The target is a methylase from Propionibacteriaceae, possibly one domain of it, with this sequence: MSRIIAGRAGGQRLTTPPGRLTRPTTDRVREGVFSALAAWNGTANEVPEVQLAGQAFCDLFAGSGAVALEAASRGATTVVAVDRDRCACNVMKDNSRTTRLRIEVSSQTVTAFLAQNHRVFDVVWFDPPYDLAADDMDSLILTACDGALAHNGLLVVERSRRSRDPRFPDGYESWNSRYGETVVYYAQRTGEPEVDAGREQQ

The starting binder is a nanobody, numbered sequentially along its chain: QVQLVESGGGLVQPGRSLRLSCAASGYLSGGYIMAWYRQAPGKQRELVASILVGDLTYYADSVKGRFTISRDNGKNTVYLQMNSLKPEDTAVYYCNVNSRDYWGQGTQVTVSS

Predicted complex (target, then binder):
Amino acid sequence: MSRIIAGRAGGQRLTTPPGRLTRPTTDRVREGVFSALAAWNGTANEVPEVQLAGQAFCDLFAGSGAVALEAASRGATTVVAVDRDRCACNVMKDNSRTTRLRIEVSSQTVTAFLAQNHRVFDVVWFDPPYDLAADDMDSLILTACDGALAHNGLLVVERSRRSRDPRFPDGYESWNSRYGETVVYYAQRTGEPEVDAGREQQ
Amino acid sequence: QVQLVESGGGLVQPGRSLRLSCAASGYLSGGYIMAWYRQAPGKQRELVASILVGDLTYYADSVKGRFTISRDNGKNTVYLQMNSLKPEDTAVYYCNVNSRDYWGQGTQVTVSS
């Protein structure tokens, strides 16, 4: 059983879908990442309920919605959660109702969502299933960076410690934190927009 | 600004094939999503197919299995191979760079006996 850690619904329990193909994000990982988001956002000294105020948040491969609901609990203005699994989407809707946290549940593949998406998000969380092919993962990360991530936004990628590092677009900087068998990567554009990258060899 | 130029449209009989091309001119940095939309008279524009950054593709249900989107490596050109064309595929087809909201002028496809 998972729970909301902090914010206006802190401490409330969440139902998880049965029969997961991927390991759900642990409370430890979620606490660490949302603390890092507050630090990145310059709001670490604010109460949790407002640390993500004004931000648009997208949770790709959302599962039970633990990440999406945590973002909403911490004040994110817009939260979109994407999962192909109908059972997971129903669980997310039920959890949204019981916590009284508003999230938009999109029941489709991440590929289909990104193909149709015209919205821009300040934070994009990417936690693909372990069986996603590495080339497909790279394609989806690059696509999310082009089509969904705000220019000054932060991409968060959750992986197994045994997985190879994700690839990010040219002109991005990245770092990571380890939580046992989980590694969380953070990526964002470096300062000024990249110009004329073709002259430098890519 | 980037300009998108579609070509390859025309009049064909049902069951035949056409191949549309879309070439982007101007500067596009990094990876980007290219898509084909279509608009029939009196209808809203609808997404037909997309090619994401890399090899992943998306197709509308109405064209799945008949249409194939592809990209020329090393060029800013995307193709739409349209097989087994039906009269309901009649429309103006538009090329789009999704994340940048660039659109071409369109190319007419008419499927008629």

All structures and binding changes described here are computed predictions, not experimental observations.

## Mutant 1: position 50

The likely effect of S50->N is that binding gets much weaker than in the starting design, our first parent sequence. The binder's S50, in CDR2, only grazes the target's A115, and with asparagine there the nanobody can no longer be placed reliably. A light contact need not mean spare room: the larger, polar amide may fit poorly against the methyl group of an alanine. S50 stays.

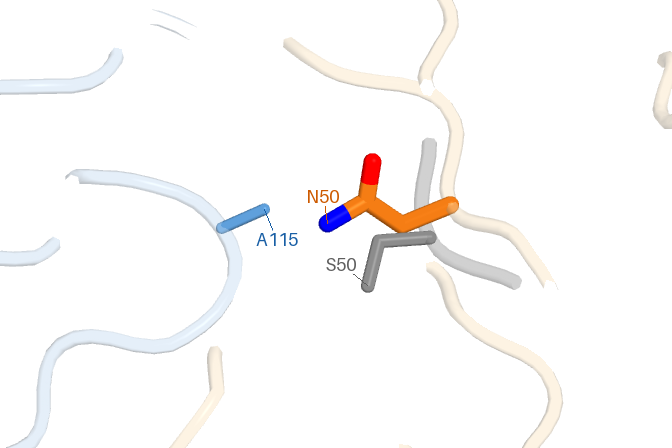
S50->N beside target A115, with the old side chain in gray, the new one in orange and target residues in blue. These views use one predicted model apiece and draw its polar contacts as dashes; some don't hold up in repeat predictions, and the text doesn't count them.

## Mutant 2: positions 52 and 53

Carrying L52->V and V53->A, the binder is predicted to bind far worse than the parent sequence. In the parent, these CDR2 residues lie against helical parts of the target. L52 touches target A115 and T143, while V53 rests on L142, T143 and D146 and hydrogen-bonds through its backbone to S139 and T143.

The mutant has no dependable docked structure. Both changes trim nonpolar side chains, which plausibly leaves gaps, although their separate costs are unknown. Neither is kept.

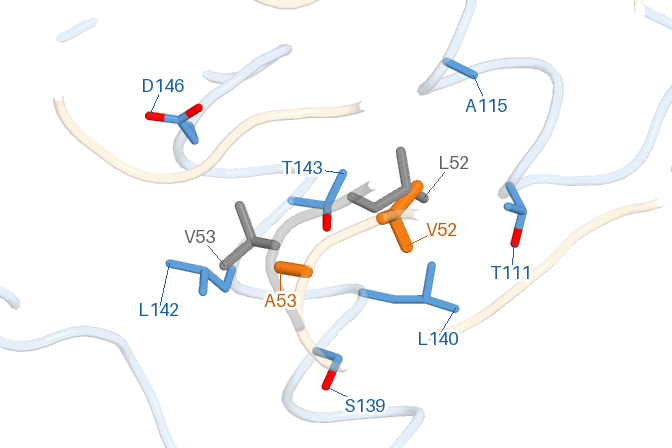
L52->V and V53->A near target A115, S139, L142, T143 and D146.

## Mutant 3: position 58

Should Y58->F be made, recognition of the target is expected to continue essentially unaltered. The binder's Y58, in CDR2, lies against target A112 and A115. Phenylalanine keeps those contacts and also reaches Q116. Since the change removes only the hydroxyl, the ring is probably the useful part of this side chain. With no clear gain, the parent sequence keeps Y58.

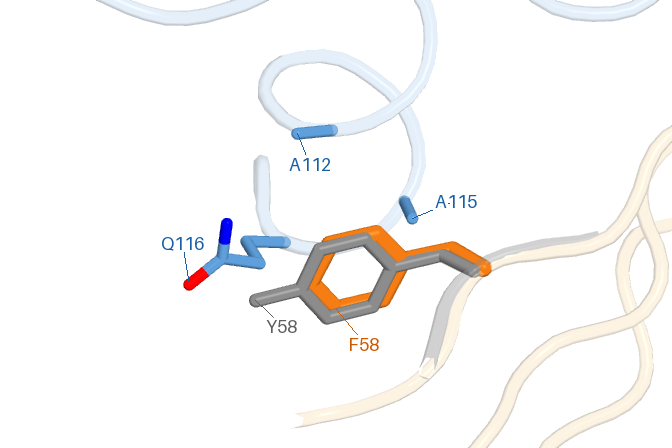
Y58->F with target A112, A115 and Q116.

## Mutant 4: positions 32 and 99

The likely effect of Y32->H with S99->Y is that binding gets stronger. Both binder positions face the target's D146. In CDR1, Y32 hardly reaches this aspartate, whereas H32 presses against it and forms a hydrogen bond, a natural role for histidine beside a carboxylate. In CDR3 the reverse happens: S99 touches and hydrogen-bonds to D146, but Y99 only brushes it.

Other binder residues adjust too. R100 loses its salt bridge to target D146, and N98 its hydrogen bond to the backbone of A115. Meanwhile, S50 settles against target A115 and D101 gains a hydrogen bond to H118. The new arrangement seems to outweigh the losses, but we cannot credit either change alone. Both enter the parent sequence.

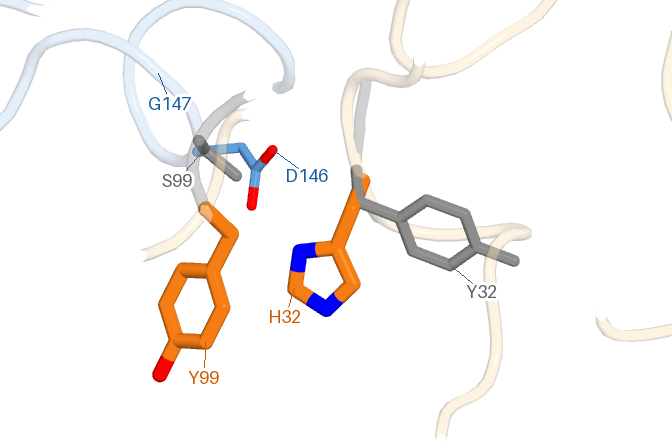
Y32->H and S99->Y near target D146 and G147.

## Mutant 5: positions 99 and 101

With Y99->F and D101->E in CDR3, the binder is computed to bind far worse than the new parent sequence. F99 skims target D146 just as Y99 does. E101, however, finds no lasting partner, whereas D101 hydrogen-bonds to target H118. The binder's N98 also loses the hydrogen bond it makes in this parent to the backbone of target N117, and S50 comes off A115.

New contacts from binder L56 to target D136 and from Y58 to Q116 do not compensate. Glutamate keeps the charge but may be too long for this site, and the missing tyrosine hydroxyl could also matter. Both changes are dropped.

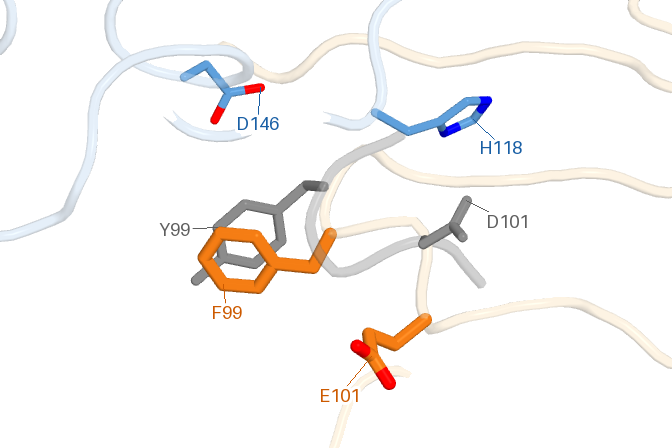
Y99->F and D101->E with target H118 and D146.

## Mutant 6: positions 32 and 56

Should H32->R and L56->R be made, predicted recognition of the target deteriorates sharply. In the parent sequence, H32 sits against target D146 and hydrogen-bonds to it, while L56, in CDR2, leans on target L140. No trustworthy complex emerges with the arginines.

Arginine can pair with aspartate, but it may be too long to replace this histidine. At position 56, it brings a charge to a contact between leucines. Either could account for the result, and the parent stands.

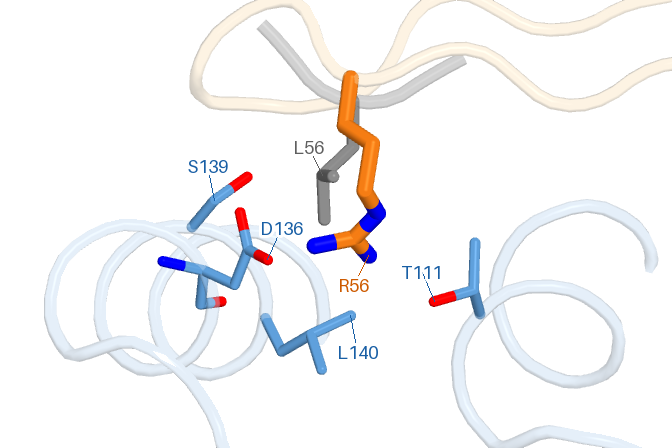
L56->R laid onto the parent's pose, near target T111, D136, S139 and L140.

## Mutant 7: position 50

The likely effect of S50->D is that binding gets much weaker. The binder's S50 now rests against target A115, and replacing it leaves the docking uncertain. Alanine offers a carboxylate nothing in exchange for the water it would shed. Together with the asparagine result, this suggests a snug site that suits a small, uncharged side chain. Serine is retained.

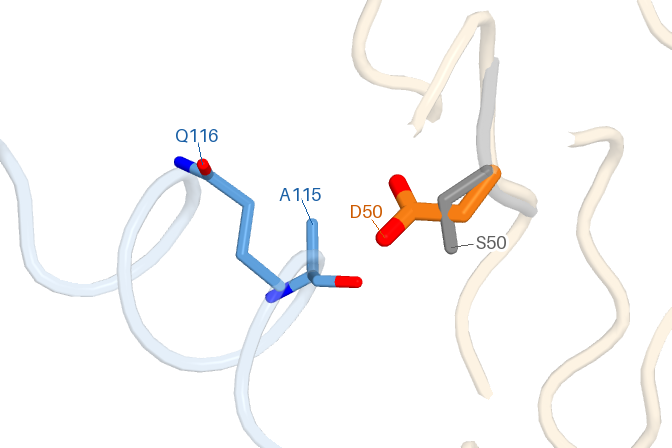
S50->D laid onto the parent's pose, beside target A115 and Q116.

## Mutant 8: positions 98 and 101

Carrying N98->L and D101->T, the binder is expected to bind far worse than the parent sequence. These CDR3 residues normally hold a target loop, with N98 hydrogen-bonded to the backbone of N117 and D101 to H118. Leucine's side chain cannot hydrogen-bond, and threonine lacks aspartate's charge and reach. Losing that hold may be why no convincing binding mode is found, though the two changes cannot be separated. Neither goes forward.

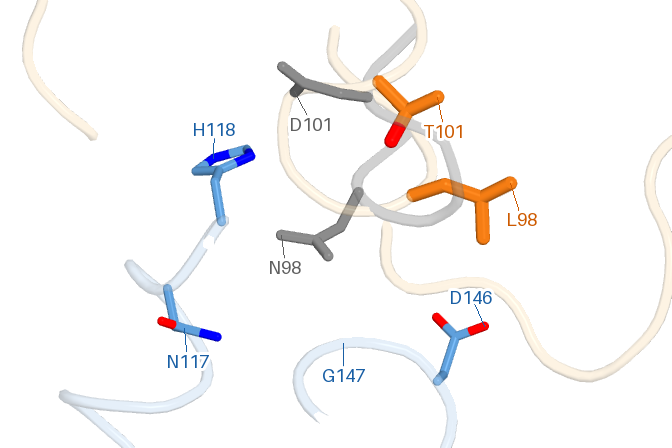
N98->L and D101->T laid onto the parent's pose, with target N117, H118, D146 and G147.

## Mutant 9: positions 54 and 58

If G54->A and Y58->H are made in CDR2, recognition of the target is predicted to fall off steeply. The binder's G54 only just meets target S139, and Y58 covers A112 and A115. The mutant's position on the target cannot be assigned with confidence.

Glycine may allow a backbone turn that alanine strains. Histidine, smaller and more polar than tyrosine or phenylalanine, may also cover the alanines poorly. Both explanations remain open, and the parent sequence is unchanged.

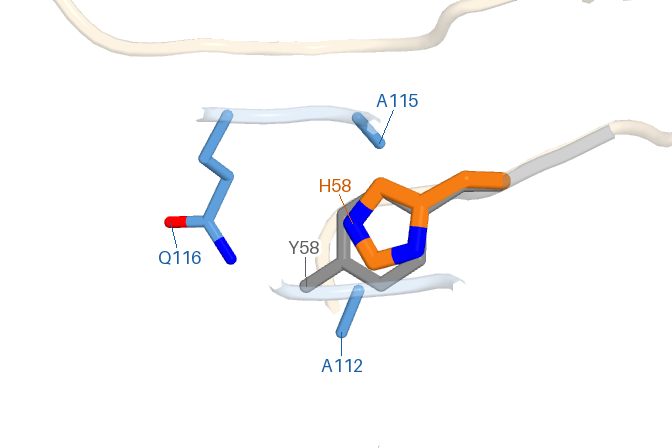
Y58->H laid onto the parent's pose, near target A112, A115 and Q116.

## Mutant 10: positions 33 and 101

The likely effect of I33->R with D101->L is that binding gets much weaker. In the parent sequence, I33 in CDR1 touches target T143 and hydrogen-bonds through its backbone to D146, while D101 bonds to target H118. The mutant yields no reliable complex. Arginine puts a long, charged chain where a compact nonpolar one fits, and leucine cannot replace aspartate's hydrogen bond, so either may be responsible. Both are discarded.

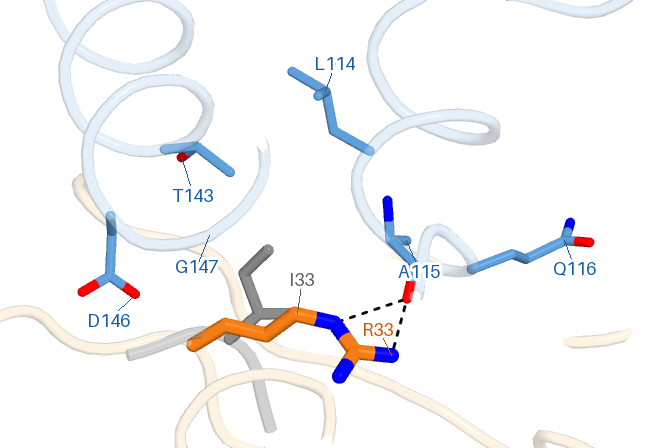
I33->R among target L114, A115, Q116, T143, D146 and G147.

## Mutant 11: position 31

Carrying G31->S in CDR1, the binder is modelled as binding far worse than the parent sequence. Glycine and serine alike make only glancing contact with target D146, so the differences lie elsewhere. The binder's H32 no longer presses on target D146, S50 leaves A115, and D101 loses its hydrogen bond to H118, although Y99 gains contact with D146. Serine may disturb the loop indirectly, but its own contacts do not explain why. The change is not adopted.

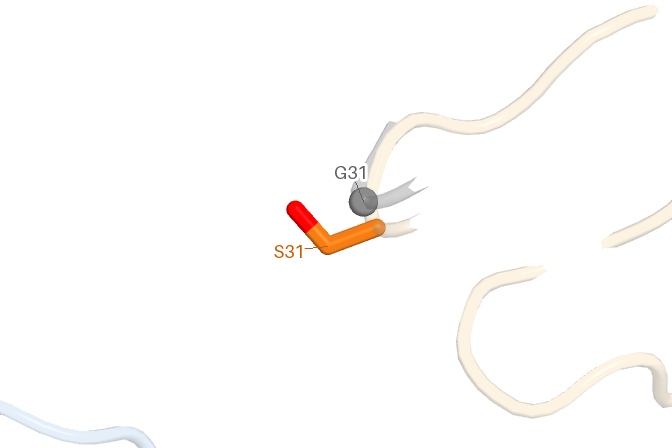
G31->S, with no target residue close enough to be drawn.

## Mutant 12: positions 56 and 58

Should L56->D and Y58->F be made, recognition of the target is expected to deteriorate greatly. The parent's L56 touches target L140 and its Y58 touches A112 and A115, but the mutant has no well-defined placement.

Here an earlier comparison helps. Y58->F alone makes little difference in the starting design, so suspicion falls on L56->D. Aspartate is a poor partner for the target's leucine and might be repelled by nearby D136. The parent sequence keeps L56 and Y58.

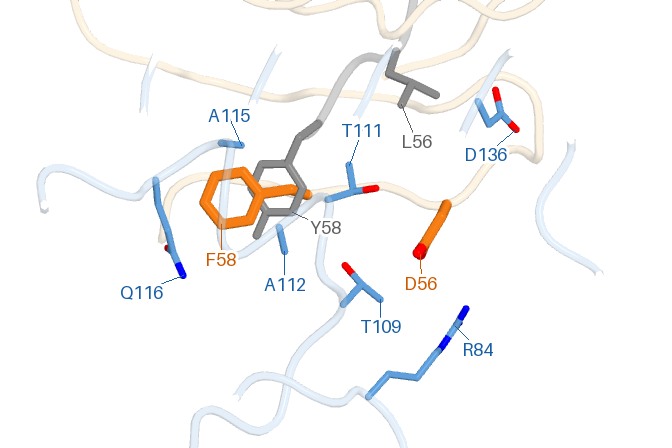
L56->D and Y58->F near target T111, A112, A115, Q116 and D136.

## Mutant 13: position 31

The likely effect of G31->V is that binding gets stronger. Like glycine, valine scarcely meets target D146, so direct contacts do not explain the gain. Its branched, nonpolar side chain might steady CDR1 in a useful shape. Simply replacing the flexible glycine cannot be enough, because serine does that too with the opposite result. V31 joins the parent sequence.

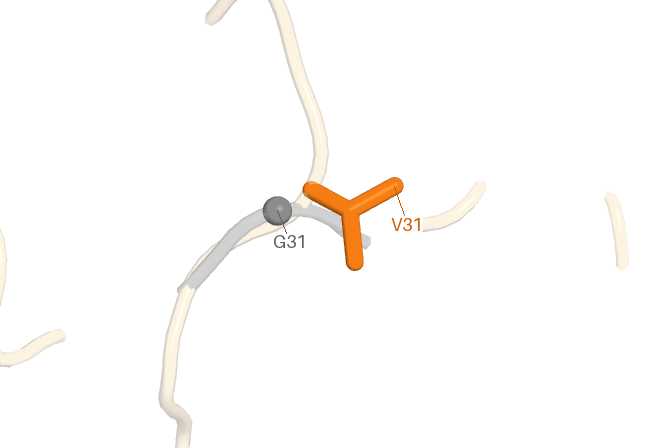
G31->V, with no target residue near enough to appear.

## Mutant 14: positions 31 and 50

With V31->Q and S50->P, the binder is predicted to bind far worse than the updated parent sequence. Q31 loses even valine's faint touch on target D146. P50 still meets target A115, as serine does, but the nanobody shifts on the target.

Binder L47 moves from target A115 to A112, L52 gains contact with T111, and the V53 backbone gains a hydrogen bond to S139. At the same time, hydrogen bonds are lost from the binder's I33 backbone to target D146 and from framework Y37 to H118. Proline may distort the backbone, or glutamine may undo whatever valine contributes. Neither is carried forward.

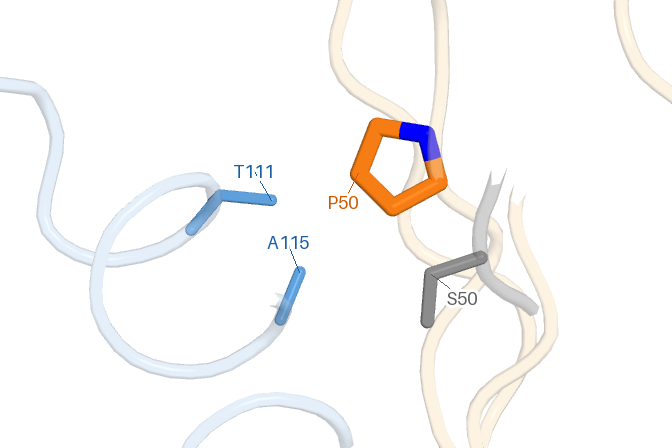
S50->P beside target T111 and A115.

## Mutant 15: position 33

Should I33->D be made, computed recognition of the target deteriorates severely. The binder's I33 nestles against target T143 and D146, with its backbone hydrogen-bonded to D146. With aspartate, no credible bound arrangement is found. The change removes nonpolar surface and puts a negative charge next to the target's own, which probably explains the loss. I33 stays.

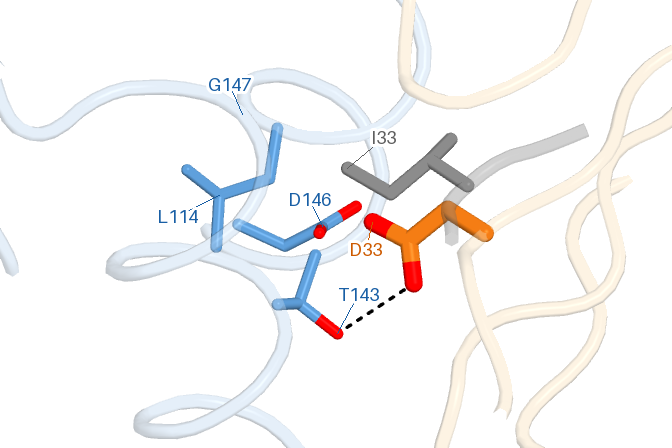
I33->D near target L114, T143, D146 and G147.

## The resulting design

The best design overall is mutant 13, which carries G31->V, Y32->H and S99->Y. It is predicted to bind better than the starting design, with a confidently modelled interface.

Its sequence is: QVQLVESGGGLVQPGRSLRLSCAASGYLSGVHIMAWYRQAPGKQRELVASILVGDLTYYADSVKGRFTISRDNGKNTVYLQMNSLKPEDTAVYYCNVNYRDYWGQGTQVTVSS

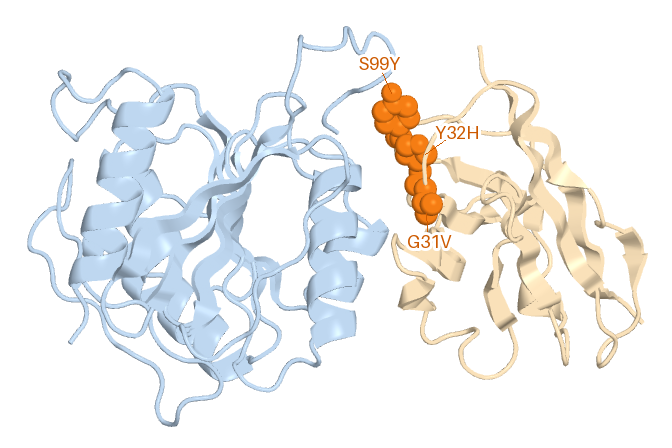
The final complex, with the target in pale blue, the binder in pale orange and the side chains that differ from the start as orange spheres.

## What the predictions favor

Against the target's helices, the predictions favor well-fitted nonpolar side chains. Binder I33, L52 and V53 gather around target T143, L56 covers S139 and L140, and framework L47 meets A115 and Q116. Position 58 suits tyrosine or phenylalanine over target A112 and A115, and position 50 suits a small serine against A115.

Around this patch, they favor precisely placed hydrogen bonds. Target D146 pairs with binder H32 and the I33 backbone, the N117 backbone with N98, and H118 with Y37 and D101. In the final complex, binder Y99 also bonds to target E194. Valine is the preferred residue among those tried at position 31, for reasons the contacts leave unclear.

The predictions argue against aspartate at binder position 33, asparagine or aspartate at 50, and serine at 31. More tentatively, because these changes come in pairs, they discourage charges at 56, arginine at 32 or 33, shorter side chains at 52 and 53, and replacing G54, N98 or D101.